Side-chain substitutions in an antibody Fv against a Brevibacillus phage ABA sandwich domain

The target is a phage ABA sandwich domain-containing protein from Brevibacillus: MTEQQIVLTLATKIMGWKRYGETDFWYGDNGNLFDSSLWNPLQNIADAWMIMEKIKDTDIGDDFDDIMDHFNLTQITPEKIGRTVYCLTQR

The starting heavy (HC) and light (LC) variable domains, each numbered sequentially, are: VH: EVQLVESGGGLVQPGGSLRLSCAASGFTFRKYFMHWVRQAPGKGLEWLGEIFSYIDDTDYADSVKGRFTISADTSKNTAYLQMNSLRAEDTAVYYCARQGDGRSILGLEYWGQGTLVTVSS VL: DIQMTQSPSSLSASVGDRVTITCRASQDISNYLAWYQQKPGKAPKLLIYSASTLQSGVPSRFSGSGSGTDFTLTISSLQPEDFATYYCQQTLSNPLTFGQGTKVEIK

Computed backbone of the complex, before any changes:
Amino acid sequence: MTEQQIVLTLATKIMGWKRYGETDFWYGDNGNLFDSSLWNPLQNIADAWMIMEKIKDTDIGDDFDDIMDHFNLTQITPEKIGRTVYCLTQR
Amino acid sequence: EVQLVESGGGLVQPGGSLRLSCAASGFTFRKYFMHWVRQAPGKGLEWLGEIFSYIDDTDYADSVKGRFTISADTSKNTAYLQMNSLRAEDTAVYYCARQGDGRSILGLEYWGQGTLVTVSS
Amino acid sequence: DIQMTQSPSSLSASVGDRVTITCRASQDISNYLAWYQQKPGKAPKLLIYSASTLQSGVPSRFSGSGSGTDFTLTISSLQPEDFATYYCQQTLSNPLTFGQGTKVEIK
Repeated sequence: MTEQQIVLTLATKIMGWKRYGETDFWYGDNGNLFDSSLWNPLQNIADAWMIMEKIKDTDIGDDFDDIMDHFNLTQITPEKIGRTVYCLTQR
Repeated sequence: EVQLVESGGGLVQPGGSLRLSCAASGFTFRKYFMHWVRQAPGKGLEWLGEIFSYIDDTDYADSVKGRFTISADTSKNTAYLQMNSLRAEDTAVYYCARQGDGRSILGLEYWGQGTLVTVSS
Repeated sequence: DIQMTQSPSSLSASVGDRVTITCRASQDISNYLAWYQQKPGKAPKLLIYSASTLQSGVPSRFSGSGSGTDFTLTISSLQPEDFATYYCQQTLSNPLTFGQGTKVEIK
């Protein structure tokens, strides 16, 4: 899967954001329209944090915690966070 | 019962290639880091790299990065070590190992028996 | 990369002796340290993880201590089956480096 495909899946399936037609824009939490290029949880820790907060206290969040428990401390990166949640959405 | 069995070792010429296999059983393969570790004759242990099949994540020691590739086939519960551009200093027993179950056990909890790779003209 | 230095490189001891092996990390690794035992012709066996926690099935004569940069493996009463080489490994960050090993010989 490409990084762009993973990011799109996280935006729609985890954050609940909706694409505006076939454009590169999304409707966010308050219905605000924003450029999809401004959000990348695979590269930015603040964006990855948004995902972790969204899955908190859910079944996905519990499974995420179990998986991340296998990483050593220097392996906990935005990429690992995002890819792990992505894989959990694909089961 | 957890079991790891390496295979594919043998004699190979310098510059050659070889693929090692690590057949695993007794656990949910994709949920654990699998590691490769080698030991040259009469020498210590050298960590080579790892794979976490759940997200297809790999990492490598600098000594083998670019020459060795770690992969896995989760349908066969098997990890692989593809070794290219082999050199005499790659002569070693190659082990696969499974990491422990979570942060309380980050060590290499289970090991295979090892497979010998000899790189010689 | 984090370098791990073991001391001594080898030692000879009698059955019943207290044996102490040290391991030093080139930087603070907290308690992210494992100890392994390897007998000739066999794969390594995990003895201790997190510096001081015994792996299941390991005899209680083995103990680990230390944190930060200085770590110790102790065998309180050496047995004939403890003839082996012992390795430490830091588990804090990749690459997961091993010490060079300590060979324990039984007189």

Binding has not been measured, and all structures and outcomes here are computed predictions.

The first design changes LC tyrosine 32 to phenylalanine and LC serine 93 to threonine, which originally rest against the target's Leu73 and Thr74, respectively. The prediction places it below the starting design. No reliable pose emerges, so the loss of one hydroxyl cannot be separated from the addition of a methyl elsewhere.

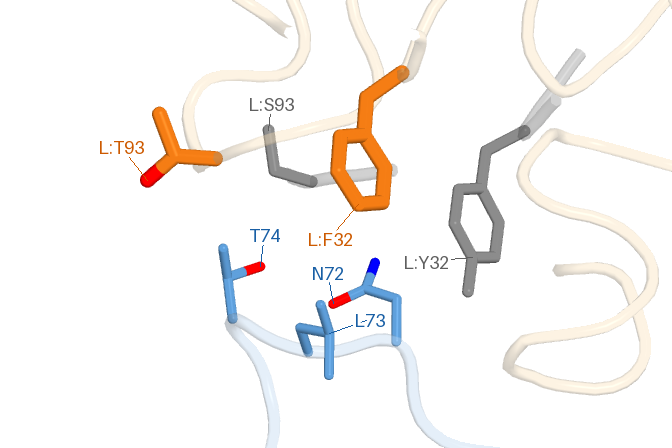
LC tyrosine 32 to phenylalanine and serine 93 to threonine near target Asn72, Leu73 and Thr74, with old side chains gray, new ones orange and target residues blue. These views use one predicted model apiece and draw its polar contacts as dashes; a bond that most other predictions lack is treated as absent in the text.

The next changes HC isoleucine 55 to valine and HC aspartate 101 to glutamate. The isoleucine touches target Thr84 and Cys87 and hydrogen-bonds through the backbone to Arg83, while the aspartate grazes His70. The pair is predicted to be detrimental. Valine may be too short to reach the helix, but the placement is uncertain and either substitution could be responsible.

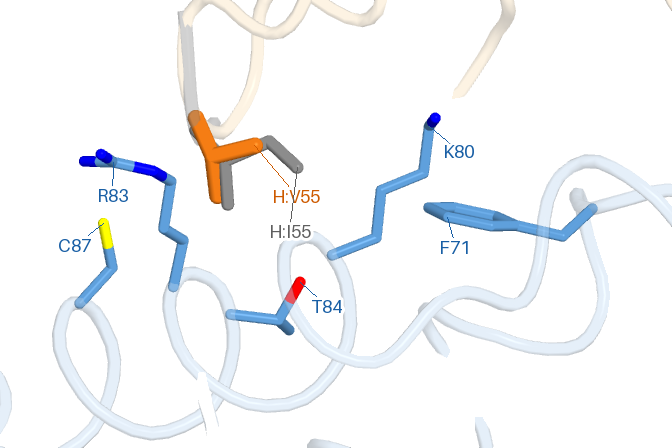
HC isoleucine 55 to valine beside target Phe71, Lys80, Arg83, Thr84 and Cys87.

With HC aspartate 101 to glutamine alone, again at the edge of target His70, modelled binding weakens. The complex is poorly defined. Glutamate and glutamine are both longer than aspartate, so this loop may prefer a short side chain.

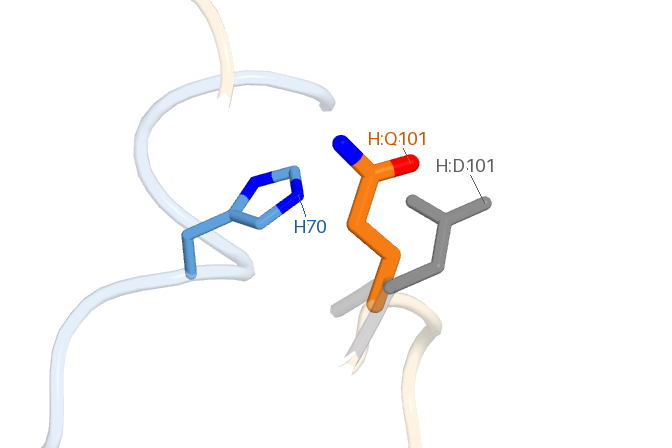
HC aspartate 101 to glutamine, laid onto the earlier pose, near target His70.

Another design combines HC tyrosine 54 to phenylalanine, HC isoleucine 105 to glycine and LC serine 93 to threonine. The tyrosine lies on target Ile67, Cys87 and Leu88, the isoleucine has no lasting contact, and the serine meets Thr74. The computed outcome is a gain, and all three are carried forward. HC Phe54 keeps the same partners, LC Thr93 moves to Leu73, and HC Leu106 reaches His70, although HC Arg103 and LC Tyr32 lose packing. Removing a hydroxyl plausibly suits the nonpolar patch, but the credit cannot be divided.

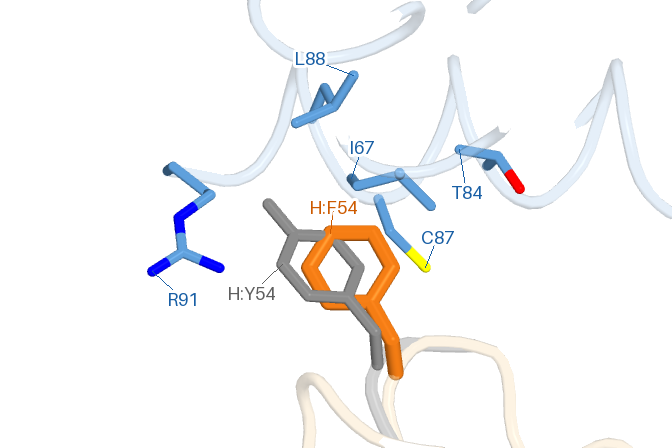
HC tyrosine 54 to phenylalanine among target Ile67, Thr84, Cys87, Leu88 and Arg91.

The binder is next changed by HC phenylalanine 54 to tyrosine, on that same patch, and HC glutamine 99 to glutamate, where the amide hydrogen-bonds to the backbone of target His70. Severe impairment is predicted, with no dependable pose. Glutamate cannot donate a hydrogen bond as glutamine does, which may add to any cost of restoring the hydroxyl.

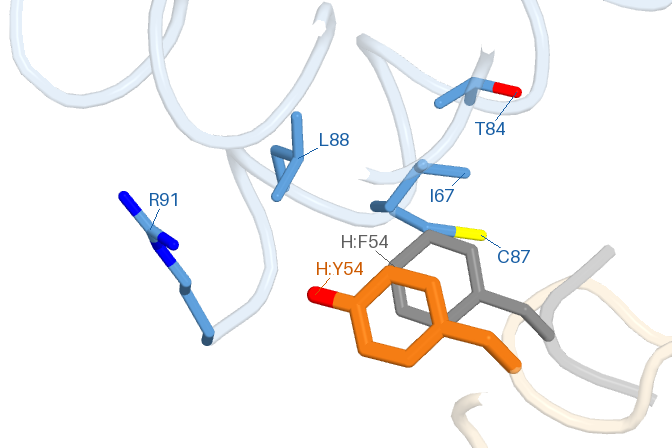
HC phenylalanine 54 to tyrosine among target Ile67, Thr84, Cys87, Leu88 and Arg91.

HC isoleucine 55 to valine now accompanies HC aspartate 59 to asparagine and LC leucine 92 to glycine. The isoleucine contacts target Lys80, Arg83 and Thr84, the aspartate brushes Thr74, and the leucine lies against Leu73, sharing a backbone hydrogen bond. The predicted complex is much weaker. Its geometry is unresolved, but trimming two hydrophobic side chains probably sacrifices packing.

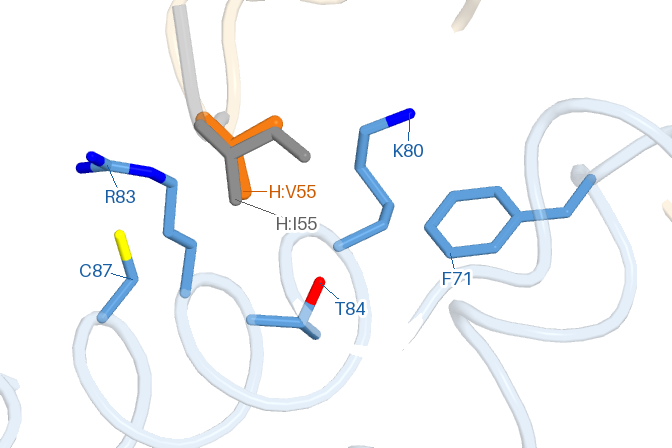
HC isoleucine 55 to valine beside target Phe71, Lys80, Arg83, Thr84 and Cys87.

HC phenylalanine 33 to glutamate replaces a ring touching target His70, Phe71 and Gln75, and LC threonine 93 to asparagine alters a contact with Leu73. The model puts this pair far below the best design so far and cannot place it reliably. A carboxylate is probably a poor substitute for a ring among aromatic neighbours, though the asparagine may contribute.

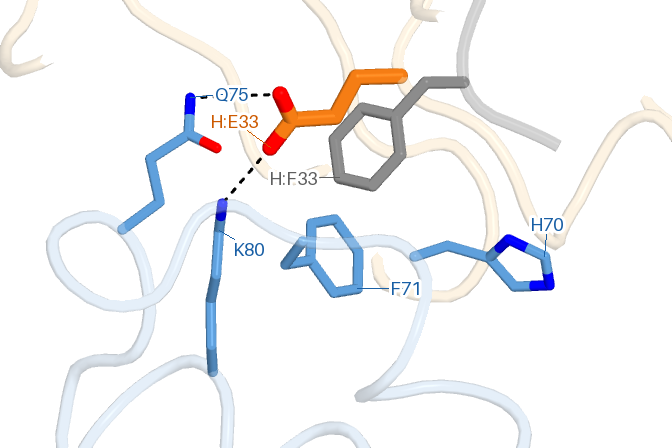
HC phenylalanine 33 to glutamate near target His70, Phe71, Gln75 and Lys80.

The following design changes HC lysine 31 to threonine and LC leucine 92 to phenylalanine. The lysine makes a backbone hydrogen bond to target His70, and the leucine engages Leu73. The pair is predicted to be beneficial, and both are retained. HC Thr31 keeps the bond and adds packing on Ile67. LC Phe92 only skims Asn72, Leu73 and Thr74, but LC Thr93 shifts from Leu73 to hydrogen-bond with Thr74, and HC Ile55 reaches Phe71. These additions apparently outweigh the lost contacts, although neither substitution is isolated.

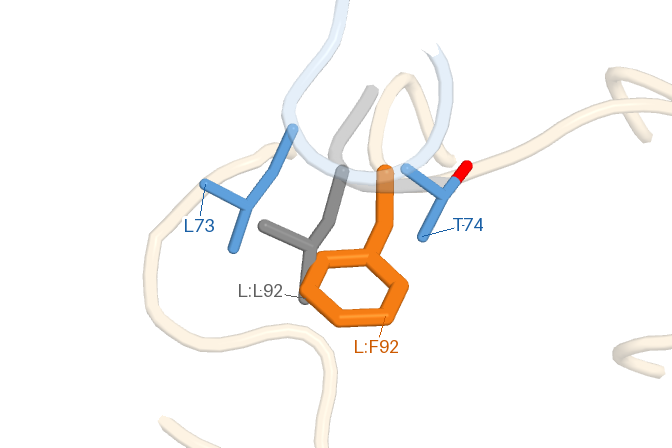
LC leucine 92 to phenylalanine beside target Leu73 and Thr74.

With HC phenylalanine 33 to isoleucine, where the ring rests on target His70 and Phe71, computed binding weakens. Isoleucine keeps His70 but loses Phe71, while HC Thr31 slips from Ile67 and HC Tyr32 from His70. Hydrophobicity alone seems insufficient, and the flat ring may also position its loop.

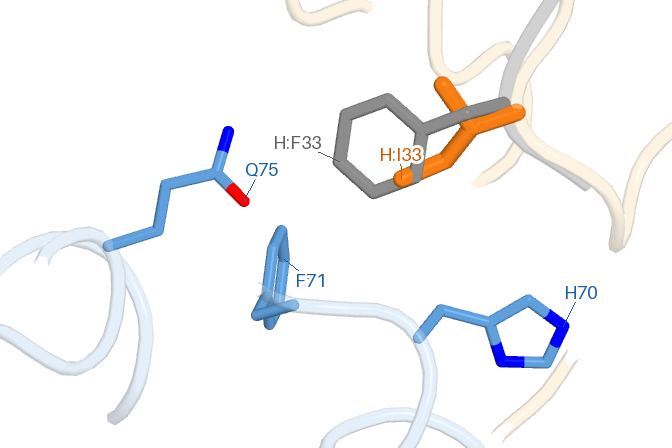
HC phenylalanine 33 to isoleucine near target His70, Phe71 and Gln75.

Three rings are then exchanged: HC phenylalanine 33 to histidine against target His70 and Phe71, HC phenylalanine 54 to tryptophan on the Ile67 patch, and LC phenylalanine 92 to tyrosine near Leu73. The expected outcome is a large loss, without a trustworthy pose. Each replacement adds polarity, and two add bulk, suggesting that aromatic residues are not freely interchangeable here.

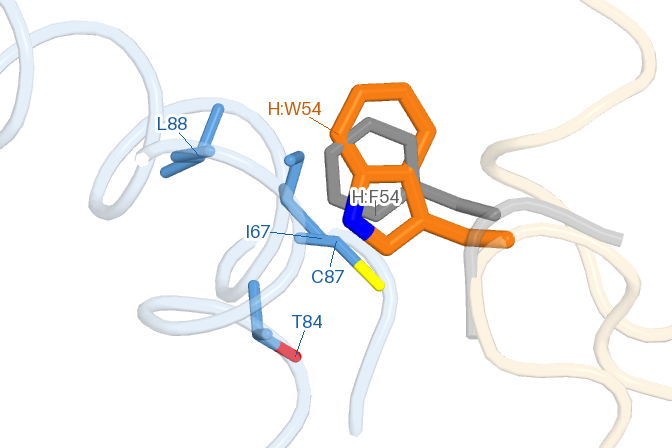
HC phenylalanine 54 to tryptophan among target Ile67, Thr84, Cys87 and Leu88.

A further design combines HC phenylalanine 54 to tyrosine, LC phenylalanine 92 to leucine and LC threonine 93 to asparagine. These positions respectively cover the target's Ile67 patch, skim Leu73 and hydrogen-bond to Thr74. Severe impairment follows in the model. No convincing complex forms, leaving the individual effects unknown.

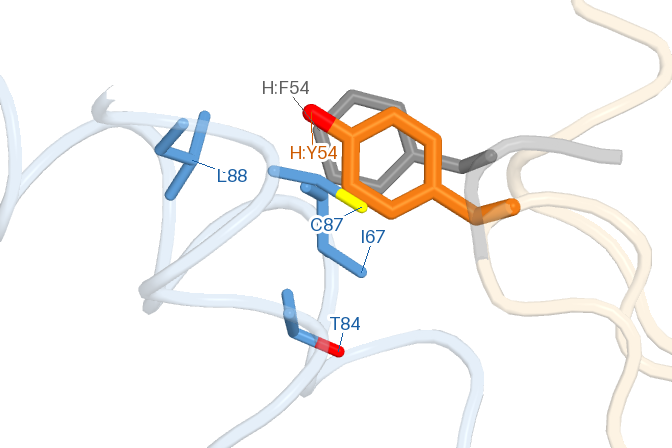
HC phenylalanine 54 to tyrosine among target Ile67, Thr84, Cys87 and Leu88.

When HC phenylalanine 54 to tyrosine is introduced alone, against target Ile67, Cys87 and Leu88, the predicted complex is much weaker. Tyrosine loses Leu88, and HC Thr31 loses Ile67. The hydroxyl is the only chemical difference, and it probably displaces the ring because burying it among nonpolar groups is costly. This supports a role for Phe54 in the earlier gain.

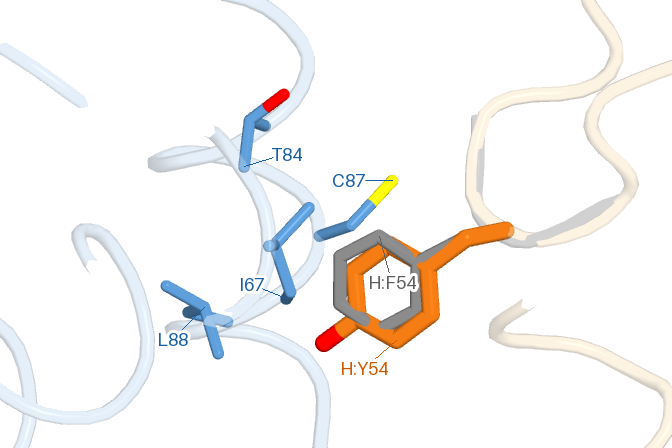
HC phenylalanine 54 to tyrosine, as a single substitution, near target Ile67, Thr84, Cys87 and Leu88.

HC tyrosine 32 to valine and HC phenylalanine 33 to tryptophan alter adjacent rings, both touching target His70 and the second also Phe71. The prediction falls far below the best design so far. Tryptophan keeps its partners and adds Gln75, but valine makes no sustained contact. The hydrogen bonds from HC Thr31 to His70 and LC Thr93 to Thr74 disappear, suggesting a shift across the interface.

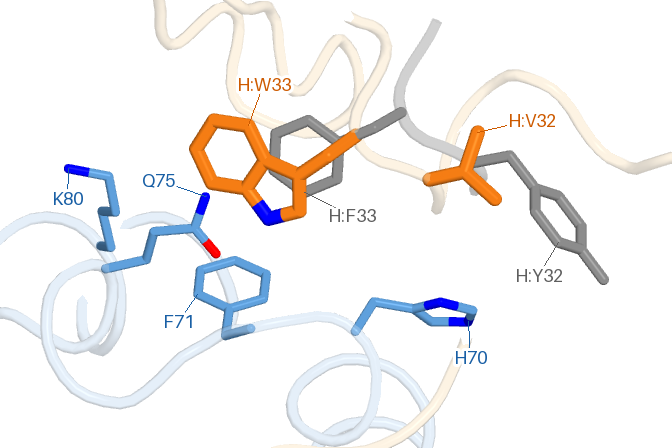
HC tyrosine 32 to valine and phenylalanine 33 to tryptophan near target His70, Phe71, Gln75 and Lys80.

HC glutamate 50 to glutamine, at a hydrogen bond to target Gln75, is joined by HC phenylalanine 54 to tryptophan on the Ile67 patch and LC phenylalanine 92 to tyrosine near Leu73. The combination is predicted to be strongly detrimental, and its pose is indeterminate. Both ring substitutions appeared in an earlier large loss, so the glutamine's own effect remains unclear.

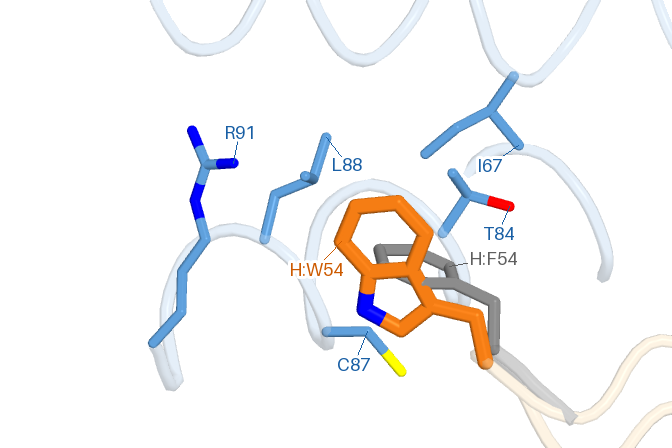
HC phenylalanine 54 to tryptophan among target Ile67, Thr84, Cys87, Leu88 and Arg91.

With LC tyrosine 32 to tryptophan, at a position now lacking persistent target contact, modelled binding improves, and the substitution is kept. Tryptophan only brushes target Leu73, but HC Gly102 gains a backbone hydrogen bond with Asp69, and HC Asp101 settles against that residue despite their like charges. The larger ring may act indirectly by repositioning the third HC loop.

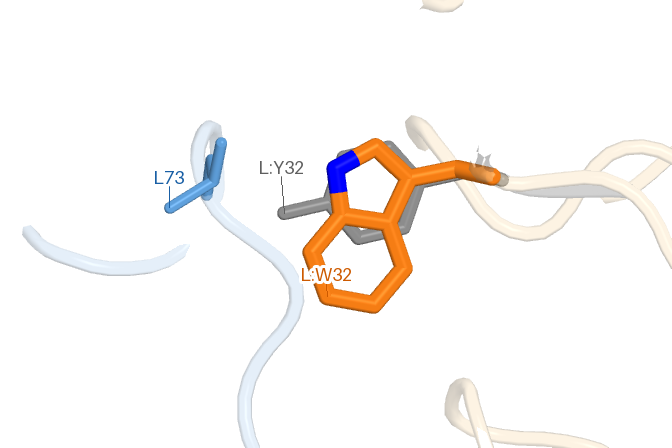
LC tyrosine 32 to tryptophan near target Leu73.

HC arginine 30 to threonine, which has no regular target partner, is paired with LC phenylalanine 92 to aspartate, where the ring skims target Asn72, Leu73 and Thr74. The computed outcome is a large loss. Aspartate makes a backbone hydrogen bond to Thr74, but LC Thr93 loses its hold there, and HC Gly102 loses a bond to Asp69. New contacts with Gln75 and Thr84 apparently fail to compensate, though either substitution could be the cause.

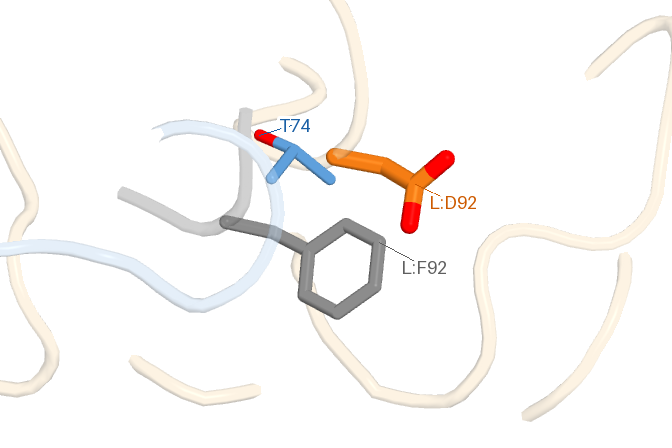
LC phenylalanine 92 to aspartate beside target Thr74.

The binder is also changed by HC arginine 30 to glutamate, HC phenylalanine 54 to leucine and HC glycine 100 to valine. The arginine is free of lasting contact, the phenylalanine covers target Ile67, Cys87 and Leu88, and the glycine grazes His70. Severe impairment is predicted. Leucine retains only Cys87, HC Ile55 loses that residue, and neither glutamate nor valine engages the target. Poorer coverage of the patch is a likely contributor.

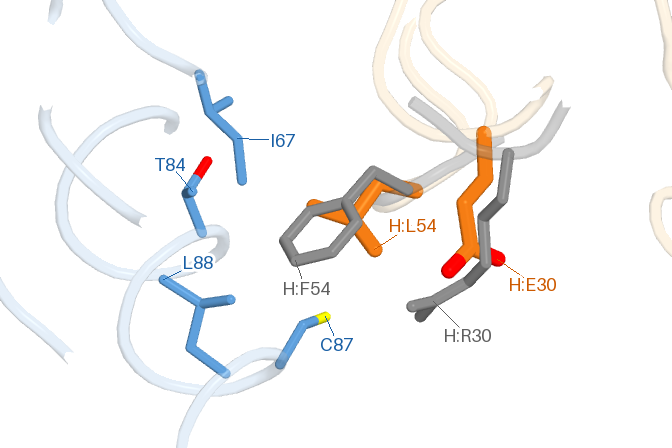
HC phenylalanine 54 to leucine and arginine 30 to glutamate, with target Ile67, Thr84, Cys87 and Leu88.

The best design overall carries HC Thr31, Phe54 and Gly105 with LC Trp32, Phe92 and Thr93. It is predicted to bind far better than the start, through a confidently modelled interface: VH: EVQLVESGGGLVQPGGSLRLSCAASGFTFRTYFMHWVRQAPGKGLEWLGEIFSFIDDTDYADSVKGRFTISADTSKNTAYLQMNSLRAEDTAVYYCARQGDGRSGLGLEYWGQGTLVTVSS VL: DIQMTQSPSSLSASVGDRVTITCRASQDISNWLAWYQQKPGKAPKLLIYSASTLQSGVPSRFSGSGSGTDFTLTISSLQPEDFATYYCQQTFTNPLTFGQGTKVEIK

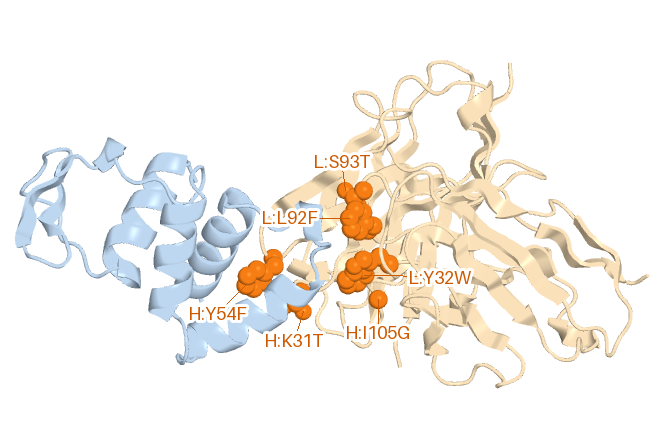
The final complex, with the target pale blue, the binder pale orange and side chains differing from the start as orange spheres.

The predictions favor a binder that covers the target's nonpolar helical surface with closely fitting side chains. The clearest preferences are phenylalanine at HC 54, against Ile67, Cys87 and Leu88, and at HC 33, against His70 and Phe71. HC Thr31, Tyr32, Phe52 and Ile55 extend this packing. Around it, the favored design keeps polar links from HC Glu50 to Gln75, HC Asp57 to Lys80, HC Gln99 to His70 and HC Gly102 to Asp69, and from LC Thr93 and Asn94 to Thr74 and Asn72, although none is tested alone. At the margins, the models favor aspartate at HC 101, tryptophan at LC 32 and, less certainly, phenylalanine at LC 92. They argue most directly against a hydroxyl at HC 54, isoleucine at HC 33 and glutamine at HC 101. Designs that put charge in place of a contacting ring, enlarge the central rings or shorten HC Ile55 also fare poorly, though always alongside other substitutions.